User: A tyrosine on a strand, with a phenylalanine nearby, marks this site on the DUF1828 domain-containing protein from Lactobacillus hominis.

Target sequence: MFNDSLLNILQASWKKWDNPSVSVKAVNPNEYIVFTDQTNDLNEGIYFYLKTNSDGTYSLSDRVLTVNSVNREIGDFNAIKHEAARIAAQYGILLNNQGEFVNEEVGQLNLSSAMYNFERMLYDVMDYAARNVR

Starting minibinder: MSRYGGLPIYIIPDPSGEVEFAVILPEEVNYKNEPELVRRLARENLEKIRRLAKKLGLDPSKVRVEYDEENNILFYYVDR

Modelled complex:
């Protein structure tokens, strides 16, 4: 089920940035939840999903968690939608029509930086929301 | 490592509307090496997670904990 080669890649990628260890758990065929060691401004652990694509690339997604968390715990995400999208774009991440932050078709050589950038984006968007929504 | 009292809590809603919570234990804190510490952390985080469940509109008295030894994760579930 879980590929040892993929786990080694993910752990090596994370340690390259001098971060604490990351935990990865398979949640579906070809889909993994990635637990970072960081918390956001709500003191909630930051995590995201990784999918392995049939062409050997990877896709990263928050599964709309950020928008739903802001709407539930802070305020109306639509008030910051454009700035949140701008923040995500600085990291190469798209906020799509479903409210999902995604980075599609990431090559293996770029996976380490893409994962780091995804964590940073999640932190920055939540930080912006906490400061600017109410 | 902090003294294990400030471990992140991950809030994991699923599409069915159920919510899971996770606490990742440090590599050196596992059932083989520190079984009593694992049990203590499970209880301490249970109290924190019951408060989170209440804030999220869930019944705190229905929170259950399971230890995923393979991944060294404490999972908390809210029974319906």
């Amino acid at each position: 089920m879980f590929n040892d080669s993929l786990l080694n890649i993910l752990q090596a990628s994370w340690k390259k940035w001098d971060n604490p260890s990351v935990s990865v758990k398979a949640v579906n065929p070809n889909e993994y939840i990635v637990f970072t060691d960081q918390t956001n401004d709500l003191n909630e652990g930051i995590y995201f999903y990784l999918k392995t694509n049939s062409d050997g690339t990877y896709s990263l997604s928050d599964r709309v968690l950020t928008v739903n968390s802001v709407n539930r715990e802070i305020g109306d995400f639509n008030a910051i939608k454009h700035e949140a999208a701008r923040i995500a774009a600085q990291y190469g991440i798209l906020l799509n029509n479903q409210g999902e932050f995604v980075n599609e078709e990431v090559g293996q050589l770029n996976l380490s930086s893409a994962m780091y950038n995804f964590e940073r984006m999640l932190y920055d968007v939540m930080d912006y929301a906490a400061r600017n929504v109410r | 490592m902090s003294r294990y009292g400030g471990l992140p809590i991950y809030i994991i809603p699923d599409p069915s509307g159920e919510v899971e919570f996770a606490v990742i234990l440090p590599e050196e804190v596992n059932y083989k090496n520190e079984p009593e510490l694992v049990r203590r952390l499970a209880r301490e985080n249970l109290e924190k997670i019951r408060r989170l469940a209440k804030k999220l509109g869930l019944d705190p008295s229905k929170v259950r904990v399971e230890y995923d030894e393979e991944n060294n994760i404490l999972f908390y579930y809210v029974d319906r």

How do they meet?

Advisor: That tyrosine is target Y47. Binder residues 9 to 12 make backbone hydrogen bonds to it and to target G45. Several binder side chains gather around target F35, while binder D68 forms a salt bridge with target K25. All structures and binding changes here are computed, not measured.

User: What does I11M+I12E do to the binder?

Advisor: It is predicted to impair binding severely. Binder I11 originally touches target E44 and bonds through its backbone to Y47, while binder I12 rests against target I33, F35 and Y47. The variant has no reliable placement. A charge on that hydrophobic patch may be costly, but neither edit is isolated.

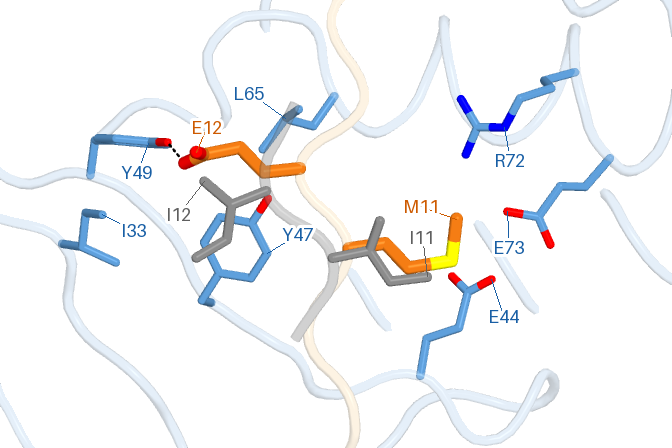
I11M+I12E near target I33, E44 and Y47, with old side chains gray, new ones orange and target residues blue. The close-ups each come from a single predicted structure, whose polar contacts are dashed; only those that persist from model to model count as bonds in the text.

User: And Y10N+I73L?

Advisor: Predicted affinity decreases sharply. Binder Y10 spans target F35, G45, I46 and Y47 and hydrogen-bonds to the T36 backbone; binder I73, on the fourth strand, meets target F35. No convincing complex remains, perhaps because asparagine cannot cover the same surface, though leucine may contribute.

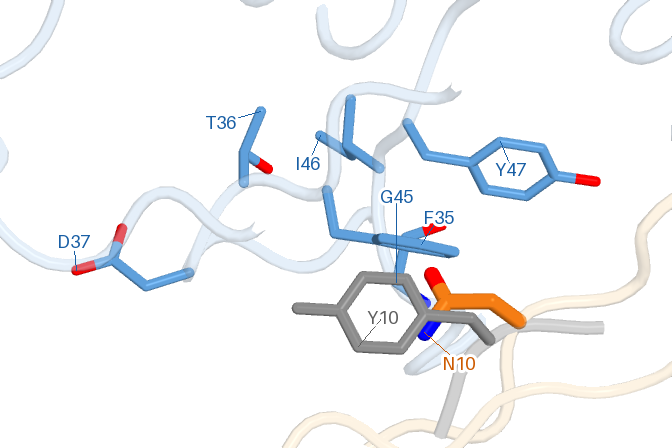
Y10N beside target F35, T36 and Y47.

User: What about I9F+I73Q?

Advisor: The predicted effect is strongly negative, leaving the binding geometry uncertain. Binder loop residue I9 pairs backbone to backbone with target G45. Phenylalanine might disturb that loop, or polar glutamine might suit target F35 less than isoleucine does.

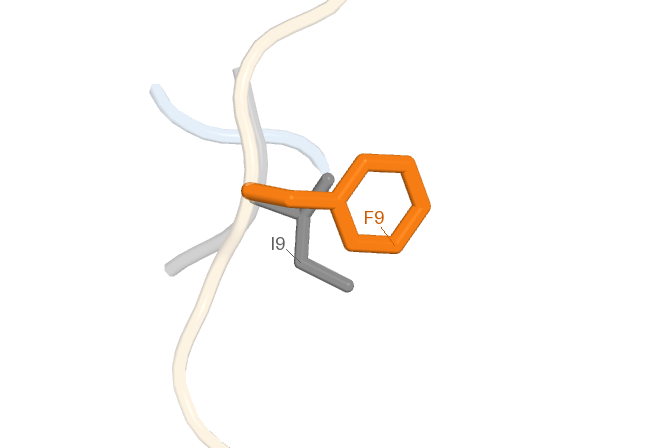
I9F, with no target residue close enough to draw.

User: How does Y10N+I73Y fare?

Advisor: It is predicted to be very harmful, with no dependable fit. Both edits replace contacts with target F35. Two designs sharing Y10N suggest that the ring at binder position 10 matters, although both also alter I73.

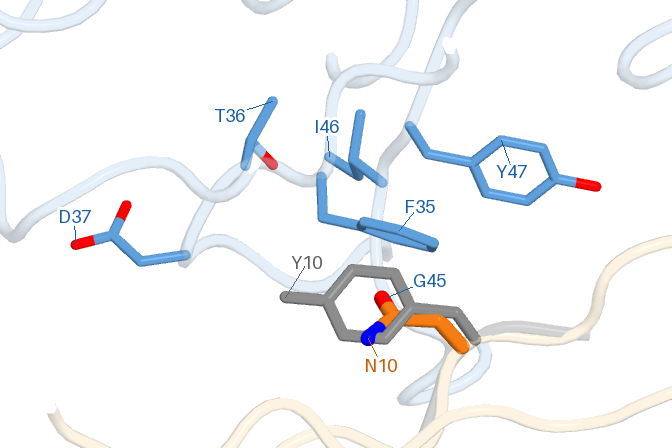
Y10N laid onto the earlier design's pose, near target F35 and Y47.

User: What happens with P13Y+F75Y?

Advisor: This pair is predicted to improve binding. On the first strand, binder P13 touches only target L65, whereas Y13 also reaches helical R72 and hydrogen-bonds to E73. On the fourth strand, binder Y75 keeps phenylalanine's contact with target K25 and adds a hydrogen bond. Binder L56 and N71 gain contacts with target E73 and K25, respectively. Either tyrosine could be responsible, and both enter the parent sequence, the base for further edits.

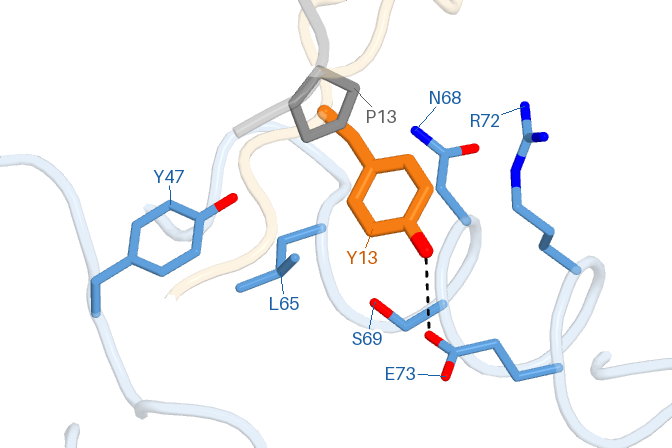
P13Y beside target L65, R72 and E73.

User: And P8Y?

Advisor: Predicted affinity decreases. Binder loop residue P8 touches target T39; tyrosine extends this to D37 and Q38 and bonds to the D37 backbone. Elsewhere, binder I12 and Y13 gain contacts, while binder L56 loses target E73. The contacts do not readily explain the decline, though proline's rigidity may help the loop.

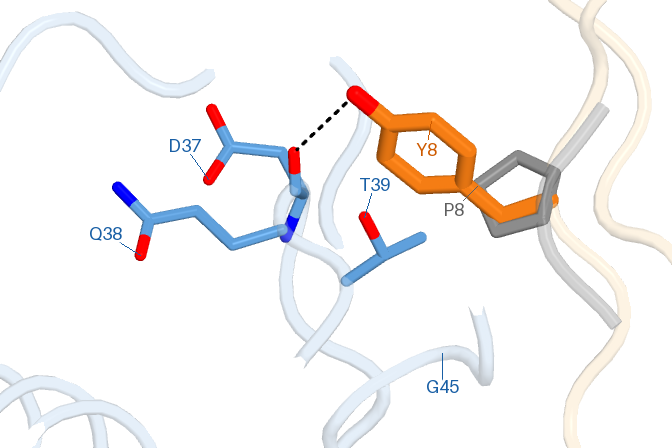
P8Y near target D37, Q38 and T39.

User: What does I12L do?

Advisor: The predicted effect is positive. Binder I12 lies against target F35 and Y47, while leucine retains only Y47, so contacts alone do not explain the gain. Its different branching may fit more comfortably. L12 joins the parent sequence.

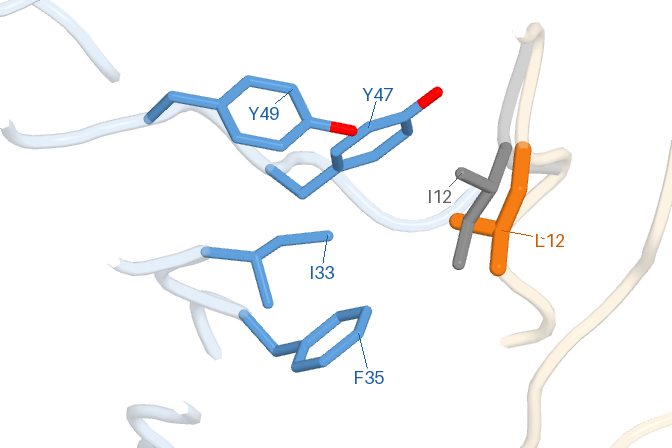
I12L beside target F35 and Y47.

User: How about I11G+Y75K?

Advisor: These edits are predicted to impair binding greatly. The parent's V-shaped branching at binder I11 gives way to no side chain at all near target E44, and binder Y75, which bonds to target K25, becomes positively charged. No trustworthy complex emerges. A looser strand or charge repulsion could be responsible.

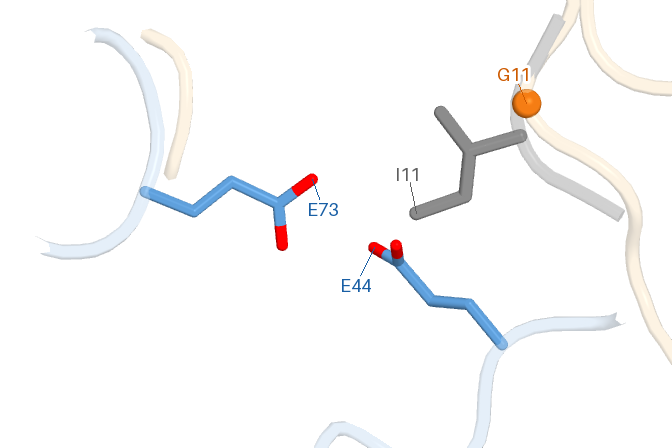
I11G near target E44 and E73.

User: And I11V+I73S?

Advisor: The combination is predicted to be harmful. Valine preserves isoleucine's contacts with target E44 and Y47. Binder I73 grazes target K25 and F35, but serine grazes only K25. Binder Y13 loses its backbone bond to target Y47, while binder N71 gains one to target K25. Reduced hydrophobic cover may matter, but the edits are not separated.

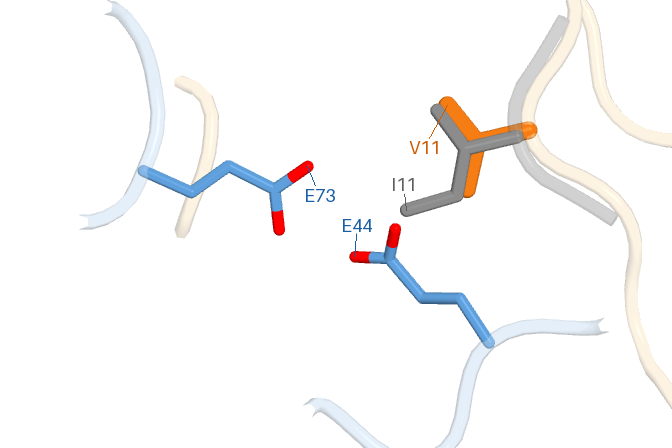
I11V near target E44 and E73.

User: What comes of A22R+I24T?

Advisor: Predicted affinity decreases steeply, and the binder cannot be placed reliably. On its second strand, A22 brushes target F35 and I24 rests against it. A bulky charge and a smaller polar group probably make poor neighbours for that ring.

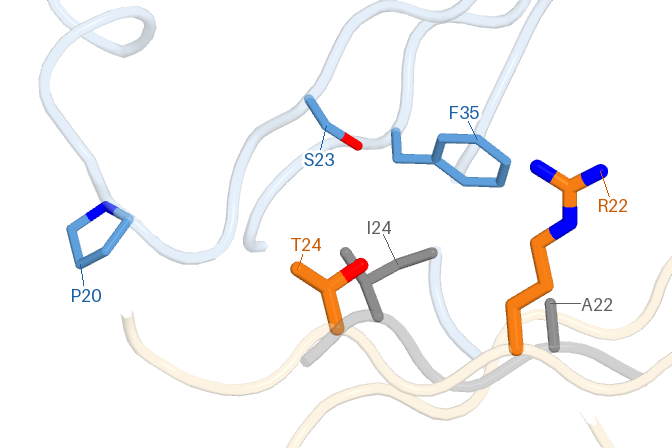
A22R+I24T near target P20, S23 and F35.

User: What about I11T?

Advisor: Its predicted effect is negative. Threonine keeps the backbone bond to target Y47 and trades packing against target E44 for a hydrogen bond. Binder N71 also gains a backbone bond to target K25. Nonpolar packing may be worth more here, since a hydroxyl must give up water to bind.

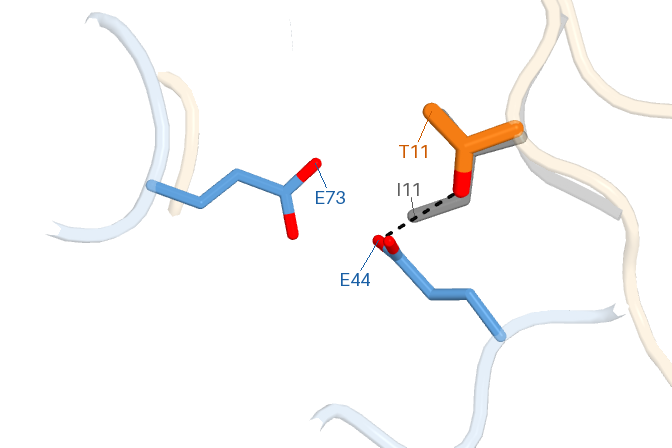
I11T beside target E44 and E73.

User: And P8I+Y13H?

Advisor: Predicted affinity is about unchanged. Binder I8 keeps target T39 and adds D37. Binder H13 loses tyrosine's hydrogen bond to target E73 but retains the Y47 backbone bond and the contacts with N68, S69 and R72, also touching L65. Binder V19 reaches target R72. Gains may offset losses, and the parent sequence stays.

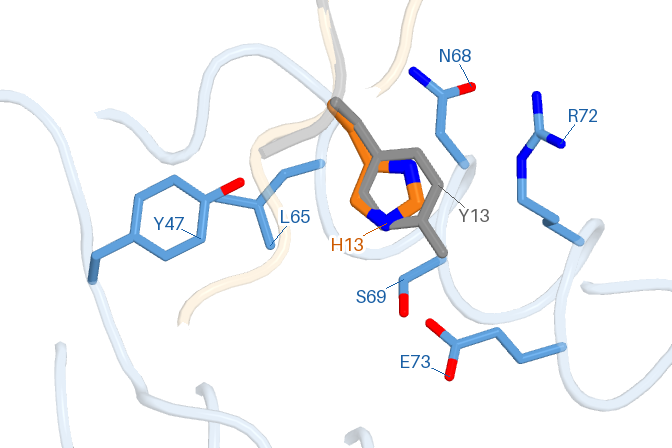
Y13H among target L65, N68, R72 and E73.

User: What does Y75K do alone?

Advisor: It is predicted to be harmless, without benefit, and is not kept. Lysine loses the hydrogen bond to target K25 and finds no lasting partner, while binder N71 gains a backbone bond there. This points to glycine as the main problem in I11G+Y75K.

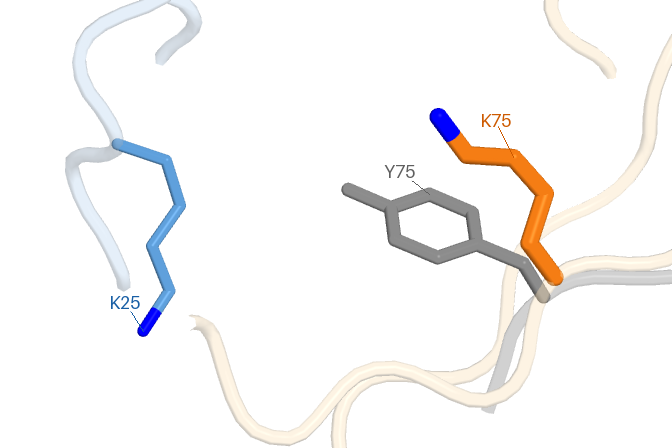
Y75K beside target K25.

User: How does Y10S+Y13K turn out?

Advisor: The predicted effect is severely negative, with no credible bound arrangement. The binder loses one ring against target F35 and Y47 and another against target N68, S69 and R72. Serine is probably too small, and lysine may be repelled by that arginine; their shares are unknown.

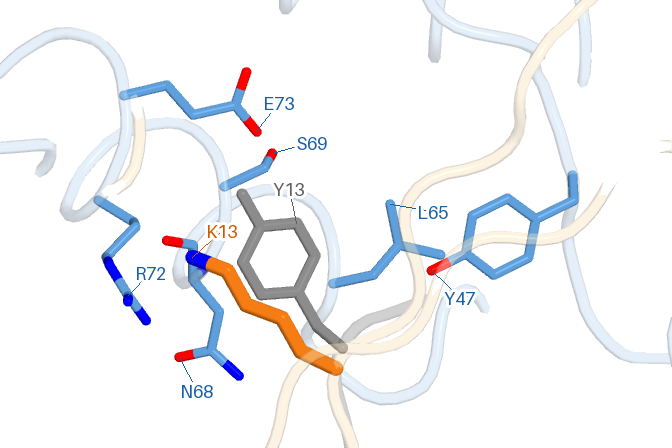
Y13K laid onto the earlier design's pose, near target Y47, R72 and E73.

User: And N71R?

Advisor: It is predicted to impair binding. Binder loop residue N71 touches target K25. Arginine keeps that contact and adds hydrogen bonds involving backbone atoms with target K25 and A26. These gains leave the decline unexplained.

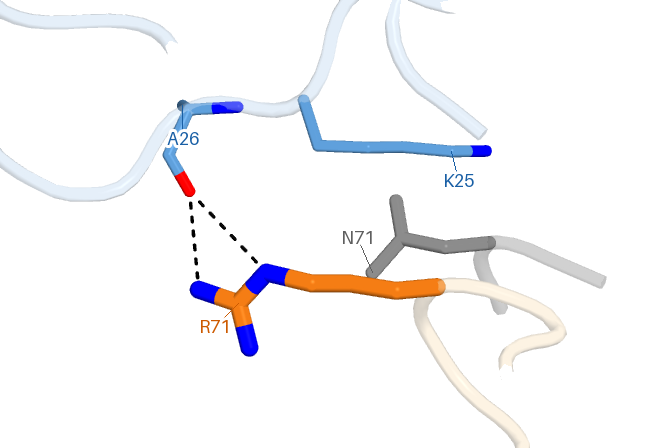
N71R near target K25 and A26.

User: What about I11V+Y75E?

Advisor: Predicted affinity increases. Valine again preserves the contacts with target E44 and Y47, while glutamate replaces tyrosine's hydrogen bond to target K25 with a salt bridge. Binder D14 gains a backbone bond to target N68, and binder I73 settles against target F35. Charge pairing is a plausible cause, though valine may contribute. Both edits enter the parent sequence.

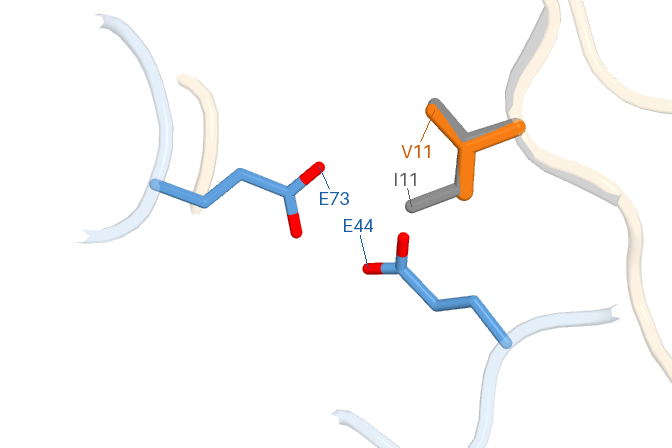
I11V beside target E44 and E73.

User: And L12F+D14E?

Advisor: This design is predicted to be harmful. Binder F12 reaches target I33 and F35 as well as leucine's partner Y47, but binder E14 loses the backbone bond to target N68. Binder Y13 also loses its backbone bond to target Y47, and binder I73 leaves target F35. The larger ring may displace its neighbours, although either edit could be responsible.

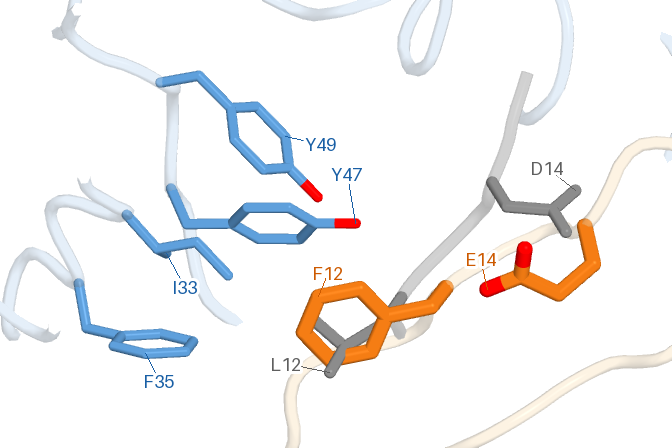
L12F+D14E near target I33, F35, Y47 and Y49.

User: Which design comes out best?

Advisor: The one carrying I11V+I12L+P13Y+F75E, which is predicted to bind far better than the start and has a confidently modelled interface.

Final sequence: MSRYGGLPIYVLYDPSGEVEFAVILPEEVNYKNEPELVRRLARENLEKIRRLAKKLGLDPSKVRVEYDEENNILEYYVDR

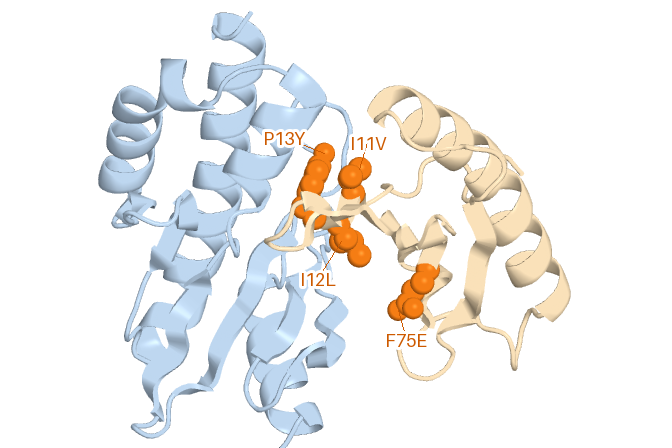
The final complex, with the target pale blue, the binder pale orange and side chains that differ from the start as orange spheres.

User: What does this target want from a binder?

Advisor: The predictions favor a binder segment whose backbone bonds to target G45, Y47 and N68. Along it, they favor tyrosine at 10, nonpolar valine or isoleucine at 11, leucine at 12, and a ring at 13 against the target helix bearing R72. Hydrophobic binder residues at 24 and 73 cover target F35, while acidic ones at 68 and 75 pair with target K25, though 75 tolerates other chemistry.

They disfavor glycine or threonine at binder position 11, tyrosine at 8 and arginine at 71. Designs that shrink binder Y10 or put polar groups around target F35 also fare poorly, although that evidence comes from paired edits. Extra contacts alone are an unreliable guide to predicted affinity.